The target was the antitoxin MqsA from Escherichia coli.

Target sequence: MKCPVCHQGEMVSGIKDIPYTFRGRKTVLKGIHGLYCVHCEESIMNKEESDAFMAQVKAFRASVNAETVAPEFIVKVRKKLSLTQKEASEIFGGGVNAFSRYEKGNAQPHPSTIKLLRVLDKHPELLNEIR

Starting minibinder sequence: DLRHDIYIEVKSAINRKAKSFEQYEELMKELRKALKTSKDAEAAYEATKSILKELGVKELPVMQ

The two are predicted to dock like this:
Amino acid sequence: MKCPVCHQGEMVSGIKDIPYTFRGRKTVLKGIHGLYCVHCEESIMNKEESDAFMAQVKAFRASVNAETVAPEFIVKVRKKLSLTQKEASEIFGGGVNAFSRYEKGNAQPHPSTIKLLRVLDKHPELLNEIR
Amino acid sequence: DLRHDIYIEVKSAINRKAKSFEQYEELMKELRKALKTSKDAEAAYEATKSILKELGVKELPVMQ
Repeated sequence: MKCPVCHQGEMVSGIKDIPYTFRGRKTVLKGIHGLYCVHCEESIMNKEESDAFMAQVKAFRASVNAETVAPEFIVKVRKKLSLTQKEASEIFGGGVNAFSRYEKGNAQPHPSTIKLLRVLDKHPELLNEIR
Repeated sequence: DLRHDIYIEVKSAINRKAKSFEQYEELMKELRKALKTSKDAEAAYEATKSILKELGVKELPVMQ
């Protein structure tokens, strides 16, 4: 079948690994079934193939979104832990002004710091294990 | 970027809901044009709304 978009290549049934980027984070979506043009990068998918593709996309988006936090959440957790911005920066790292930048929306914490803040939001007593 | 995510989601909708190969061709051509002629992601989304309306799609998840 001739490609319906470029009109130059044949559409060939196959499986490809597709690079994907979301909010600056990169992955490779594995095992994507479809008809692929040999000339351009166009693809055709049936309903089941499209659903499987979008399921991988949605899963990656969810993992990336879990790695970011609102400044308001960061303020909430810091205050729950009874920490100043300076104390929080010393405990969690990122430099002396890190929490000032996070709480102004000028930077995001490292993903490991975000995960730790989420744990401490639920279990503030665990702060004693890392100070 | 957001423009690429708009492309992916609209193309997924076309793949799922186009009723003929002719409609698929027409809508993909419109999608590529909308993305090529738009200056930013918001303009691109606005330009794809006629495609989404034809397919019965209200909004894209990535646009929230």

All structures and binding outcomes here were predicted by computation, and none was measured in an assay.

The first variant, Asp5→Gln/Ser12→Gln/Asn15→Gln, was predicted to bind far worse than the starting design. In the binder's first helix, Asp5 had formed a salt bridge with target Arg61 and a hydrogen bond to target Tyr20. Ser12 had contacted target Ser50 and Met54, and Asn15 had rested against target Met45. The variant could not be placed reliably on the target, and no single substitution could be blamed.

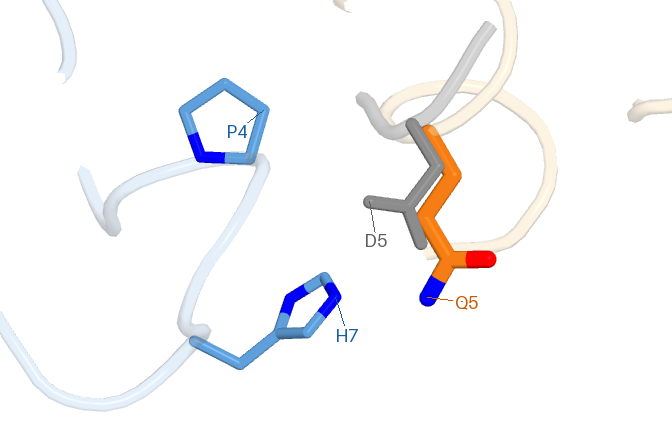
Asp5→Gln is shown near target Pro4 and His7, with the old binder laid onto the new pose, the old side chain gray, the new one orange and target residues blue. In every panel, a dashed line is a polar contact in that particular model; the description keeps to bonds found in a majority of the models.

Asp1→Leu/Arg16→Tyr/Tyr24→Ile scored far below the starting design. It removed the charge that had paired Arg16 with target Asp51 and the second-helix ring that had covered target Ile44, whereas Asp1 had only grazed target Thr21. Either loss could have mattered, but no dependable pose emerged.

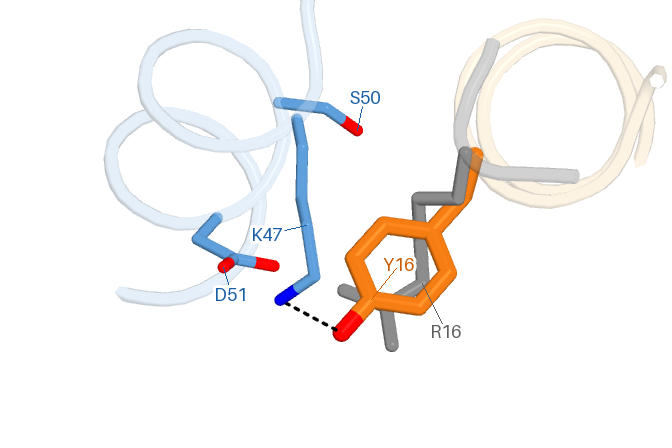
Arg16→Tyr is shown with target Lys47, Ser50 and Asp51.

With Arg16→Gln/Pro61→Tyr/Val62→Ile, predicted binding was slightly improved. Gln16 replaced the salt bridge to target Asp51 with a hydrogen bond and lay against target Lys47. In the binder's C-terminal loop, Tyr61 reached target Lys58 where proline had made no steady contact, and Ile62 touched target Phe22 in addition to Arg61. This variant became the working design.

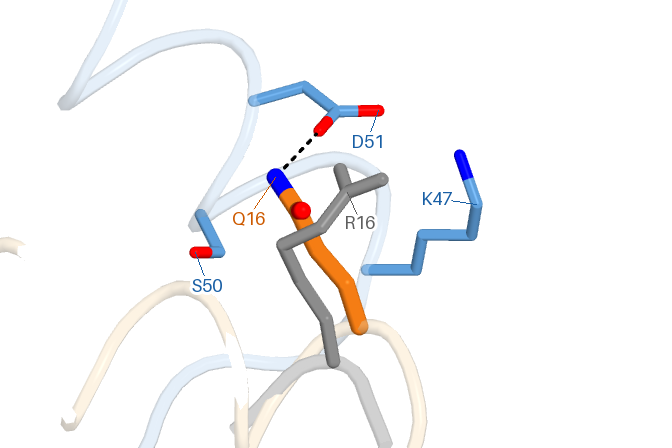
Arg16→Gln is shown with target Lys47, Ser50 and Asp51.

The reversion Ile62→Val was predicted to impair binding. Shorter by a methyl group, valine only brushed target Phe22 and Arg61, and binder Ser12 also lost its hydrogen bond to target Ser50. Isoleucine's extra reach probably helped seat the loop in this design, and it was retained.

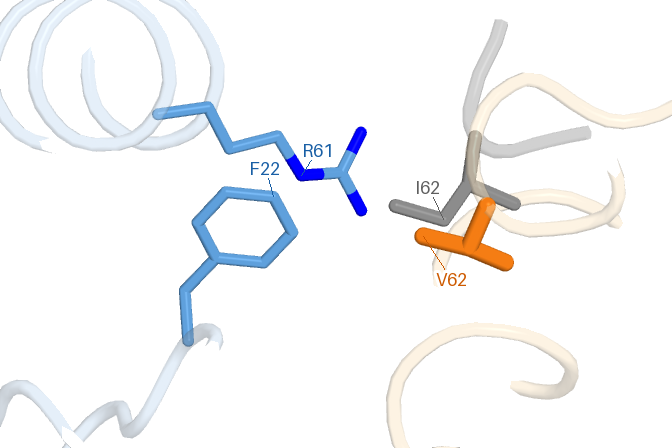
Ile62→Val is shown with target Phe22 and Arg61.

Glu9→Gln was expected to reduce affinity sharply. From the first helix, Glu9 had lain against target Met54 and formed a salt bridge with target Arg61, but the variant had no reliable pose. Because glutamine is similar in size but neutral, the negative charge was probably what mattered.

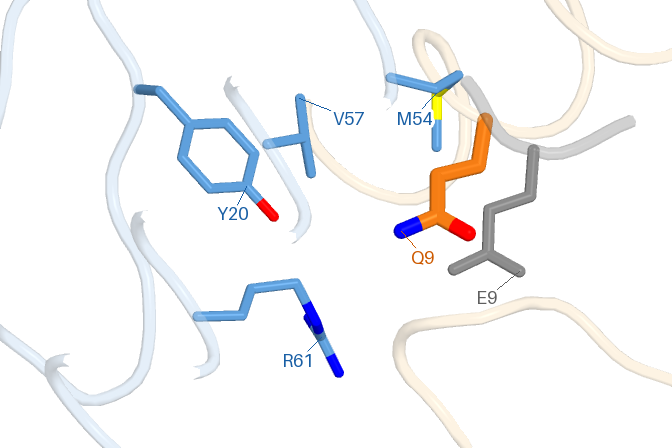
Glu9→Gln is shown with target Tyr20, Met54, Val57 and Arg61.

Ser12→Thr/Glu25→Tyr/Tyr61→Trp was predicted to bind far worse than the working design. Ser12 had hydrogen-bonded to target Ser50 and touched Met54, Glu25 in the second helix had skimmed target Pro4, and Tyr61 had leaned on target Lys58. Each replacement added bulk, so crowding was plausible, but there was no trustworthy complex in which to check.

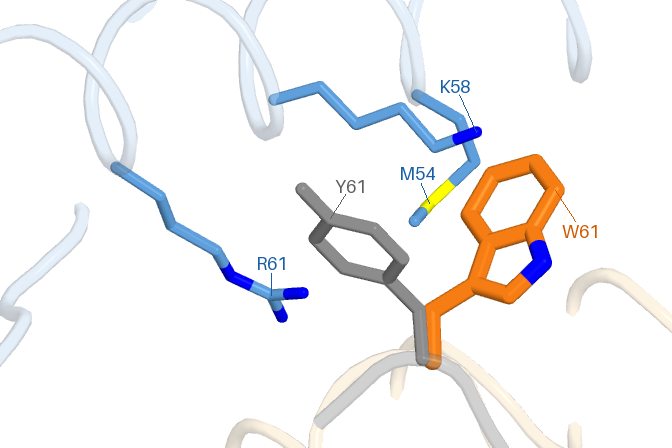
Tyr61→Trp is shown with target Met54, Lys58 and Arg61.

Asp1→Tyr, at the binder's N-terminus, scored below the working design. Aspartate had hardly touched target Thr21, and tyrosine found no steady partner, so the local contacts did not explain the result. Elsewhere, Gln16 gained a hydrogen bond to target Ser50, while His4 and Asp5 lost their packing against target Tyr20 and Ile62 lost its contact with target Phe22.

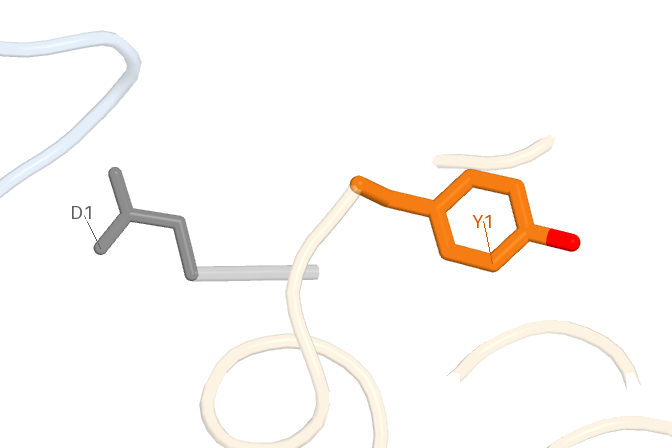
Asp1→Tyr is shown with the old binder laid onto the new pose and no target residue near enough to draw.

Asp5→Gln/Gln16→Lys/Ile62→Val left predicted binding essentially unchanged. Gln5 gave up the salt bridge but hydrogen-bonded to target Tyr20, Arg61 and the Thr21 backbone. Lys16 formed a salt bridge with target Asp51, while Val62 made only marginal contact with target Phe22 and Arg61. Gains and losses may have cancelled, and the variant was not carried forward.

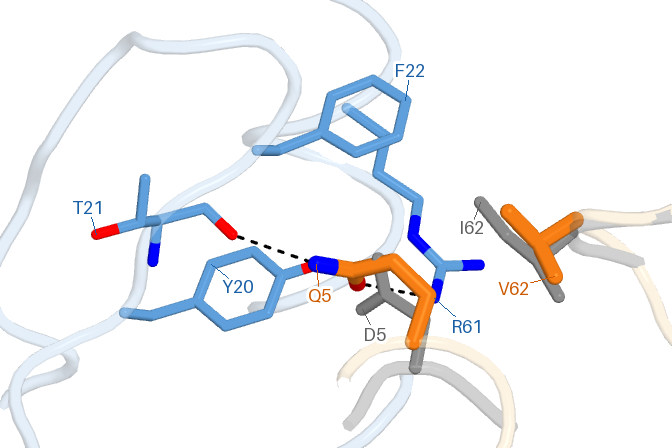
Asp5→Gln and Ile62→Val are shown with target Tyr20, Thr21, Phe22 and Arg61.

For Asp5→Gln/Asn15→His/Phe21→Tyr, predicted binding was greatly reduced. The original residues had engaged target Tyr20 and Arg61 (Asp5), Met45 (Asn15) and Met1 (Phe21, in the second helix), and no convincing pose was found for their replacements. Since Gln5 had been tolerated in the preceding variant, His15 or Tyr21 may have been responsible, although Gln5 could have behaved differently in this combination.

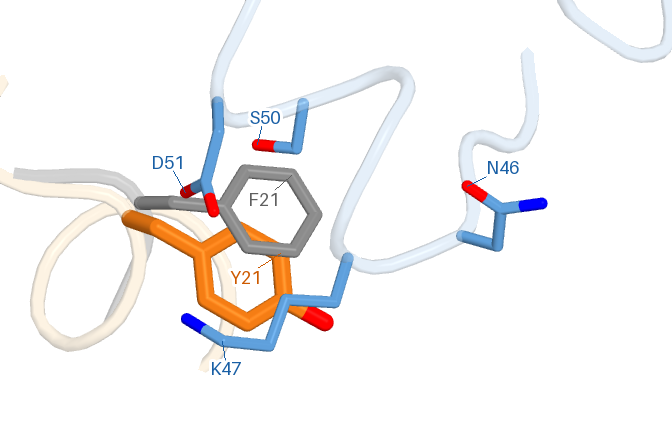
Phe21→Tyr is shown near target Asn46, Lys47, Ser50 and Asp51, with the old binder laid onto the new pose.

Asn15→Ser was predicted to improve binding. Where asparagine had rested against target Met45, serine hydrogen-bonded to that residue's backbone. Gln16 also gained a hydrogen bond to target Ser50, and Phe21 reached target Ile44, suggesting that the smaller side chain let its neighbours settle more closely. Ser15 joined the working design.

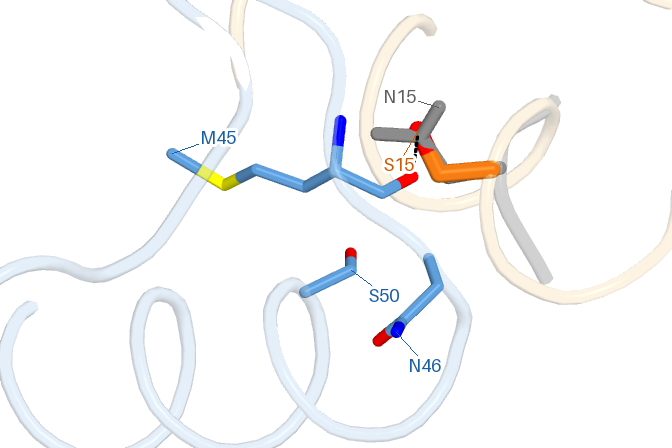
Asn15→Ser is shown with target Met45, Asn46 and Ser50.

Glu9→Asp/Ser12→Ala/Glu59→Gly scored above the working design. Asp9 kept the salt bridge to target Arg61 but no longer touched target Met54, which binder Ile8 now contacted. Ala12 also lay against that methionine, while giving up serine's hydrogen bonds to target Ser50. Loop position 59 had no steady partner before or after. Shorter side chains may have fitted the first helix better to the target, though their separate effects were unknown. All three substitutions were carried forward.

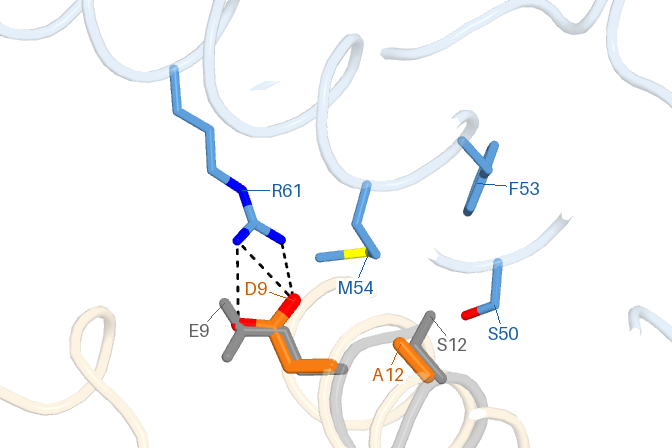
Ser12→Ala and Glu9→Asp are shown with target Ser50, Phe53, Met54 and Arg61.

Asp5→Gln/Ser15→Gln/Gly59→Asp was expected to reduce affinity severely. Asp5 had engaged target Tyr20, Phe22 and Arg61, Ser15 by now only grazed the target around Met45, and Gly59 had no stable contact. The variant gave no reliable pose. Like the earlier variants that combined Gln5 with a larger residue at position 15, it may have suffered from lost charge, crowding or both.

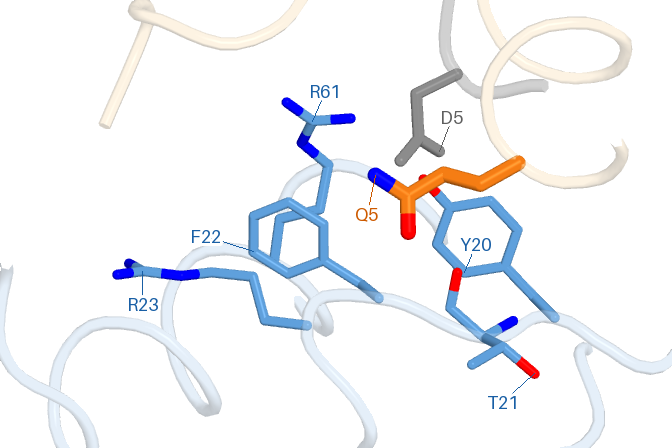
Asp5→Gln is shown with target Tyr20, Thr21, Phe22, Arg23 and Arg61.

Asp9→Glu/Ala12→Ser/Gln16→Arg was predicted to bind worse than the working design. Glu9 regained contact with target Met54, and Ser12 its hydrogen bond to target Ser50. Arg16 exchanged glutamine's hydrogen bonds to target Ser50 and Asp51 for a salt bridge with the latter, but brought its positive charge close to target Lys47. That repulsion may have contributed, although it was not tested separately.

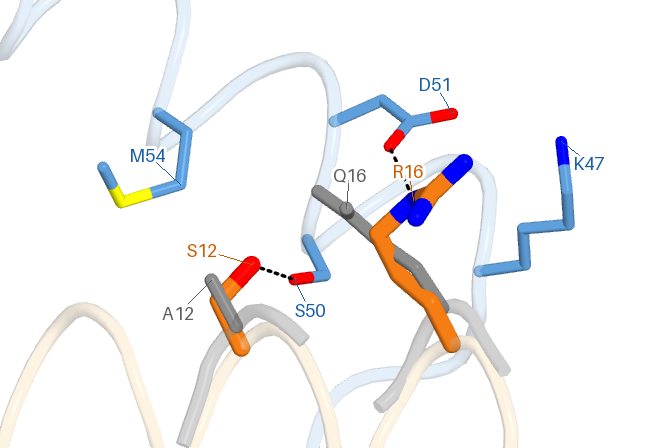
Gln16→Arg and Ala12→Ser are shown with target Lys47, Ser50, Asp51 and Met54.

Ala12→Ser/Tyr61→Pro/Ile62→Val scored about level with the working design and was not adopted. Ser12 stayed against target Met54 and added a backbone hydrogen bond to target Ser50. Pro61 touched target Lys58, which Tyr61 had ceased to contact steadily. Val62 rested on target Arg61 just as Ile62 had, and isoleucine may have offered less now that it no longer lay against target Phe22.

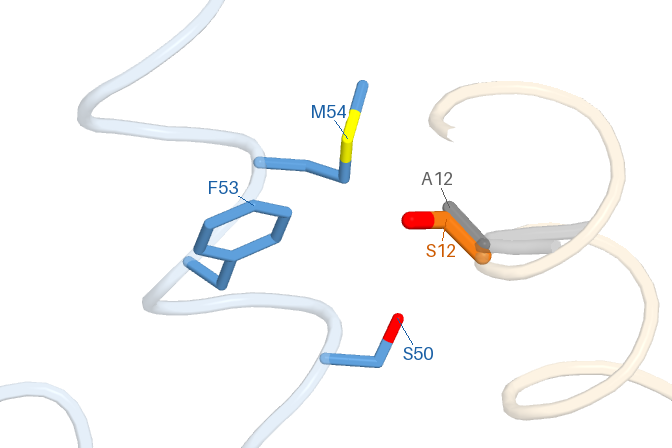
Ala12→Ser is shown with target Ser50, Phe53 and Met54.

Lys11→Asn was predicted to impair binding greatly. From the first helix, lysine had formed a salt bridge with target Glu42 and hydrogen bonds to both the side chain and backbone of target Ser43. Short, neutral asparagine probably could not sustain this network, and no credible bound arrangement was found.

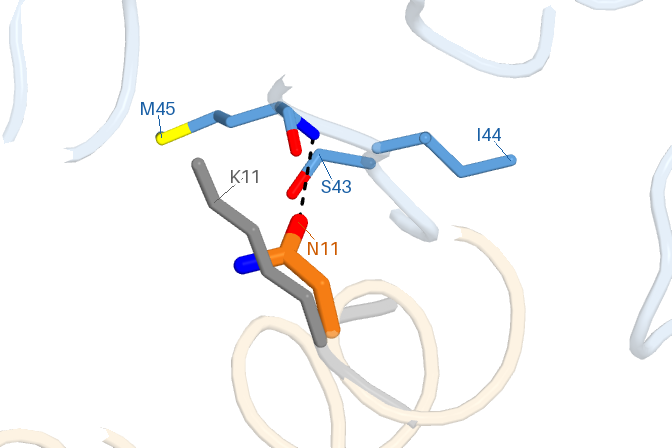
Lys11→Asn is shown near target Ser43, Ile44 and Met45, with the old binder laid onto the new pose.

The best design overall carried Glu9→Asp/Ser12→Ala/Asn15→Ser/Arg16→Gln/Glu59→Gly/Pro61→Tyr/Val62→Ile. Its interface was modelled with confidence, and it was predicted to bind far better than the starting design.

Final minibinder sequence: DLRHDIYIDVKAAISQKAKSFEQYEELMKELRKALKTSKDAEAAYEATKSILKELGVKGLYIMQ

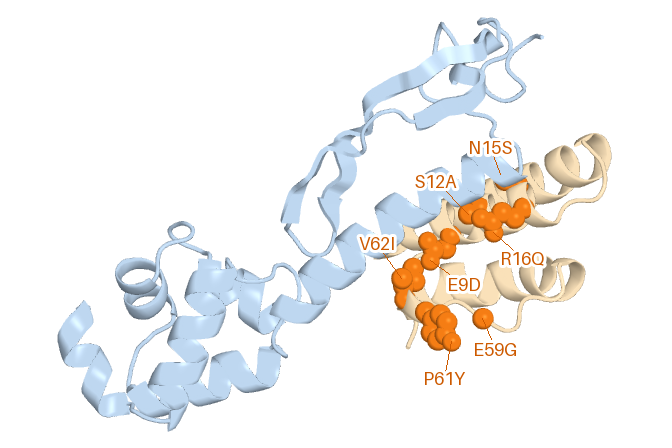
The whole final complex is shown with the target pale blue, the binder pale orange and the side chains that differ from the start as orange spheres.

The predictions favored a binder whose first helix matched the target's charges, with an acid at position 9 for target Arg61 and a long, basic Lys11 for target Glu42 and Ser43. A neutral amide at either position was enough to lose a reliable pose. Asp5 also served target Arg61 and Tyr20, and glutamine there was tolerated in only one combination. Binder Ile8 lay against target Tyr20, Phe53 and Met54, and binder Tyr7 hydrogen-bonded to target Glu42, though neither was varied.

Further along that helix, the predictions favored small residues, alanine or serine at 12 and serine at 15. The best designs paired these with a neutral, hydrogen-bonding Gln16 beside the target's oppositely charged Lys47 and Asp51. They kept aromatic Phe21 and Tyr24 over the target's Met1 and Ile44 patch, and an aliphatic residue at 62 against target Arg61, with isoleucine the safer choice. The predictions argued against neutralizing position 9 or 11, against tyrosine at position 1 and, on the weaker evidence of combined substitutions, against added bulk at 12 or 15.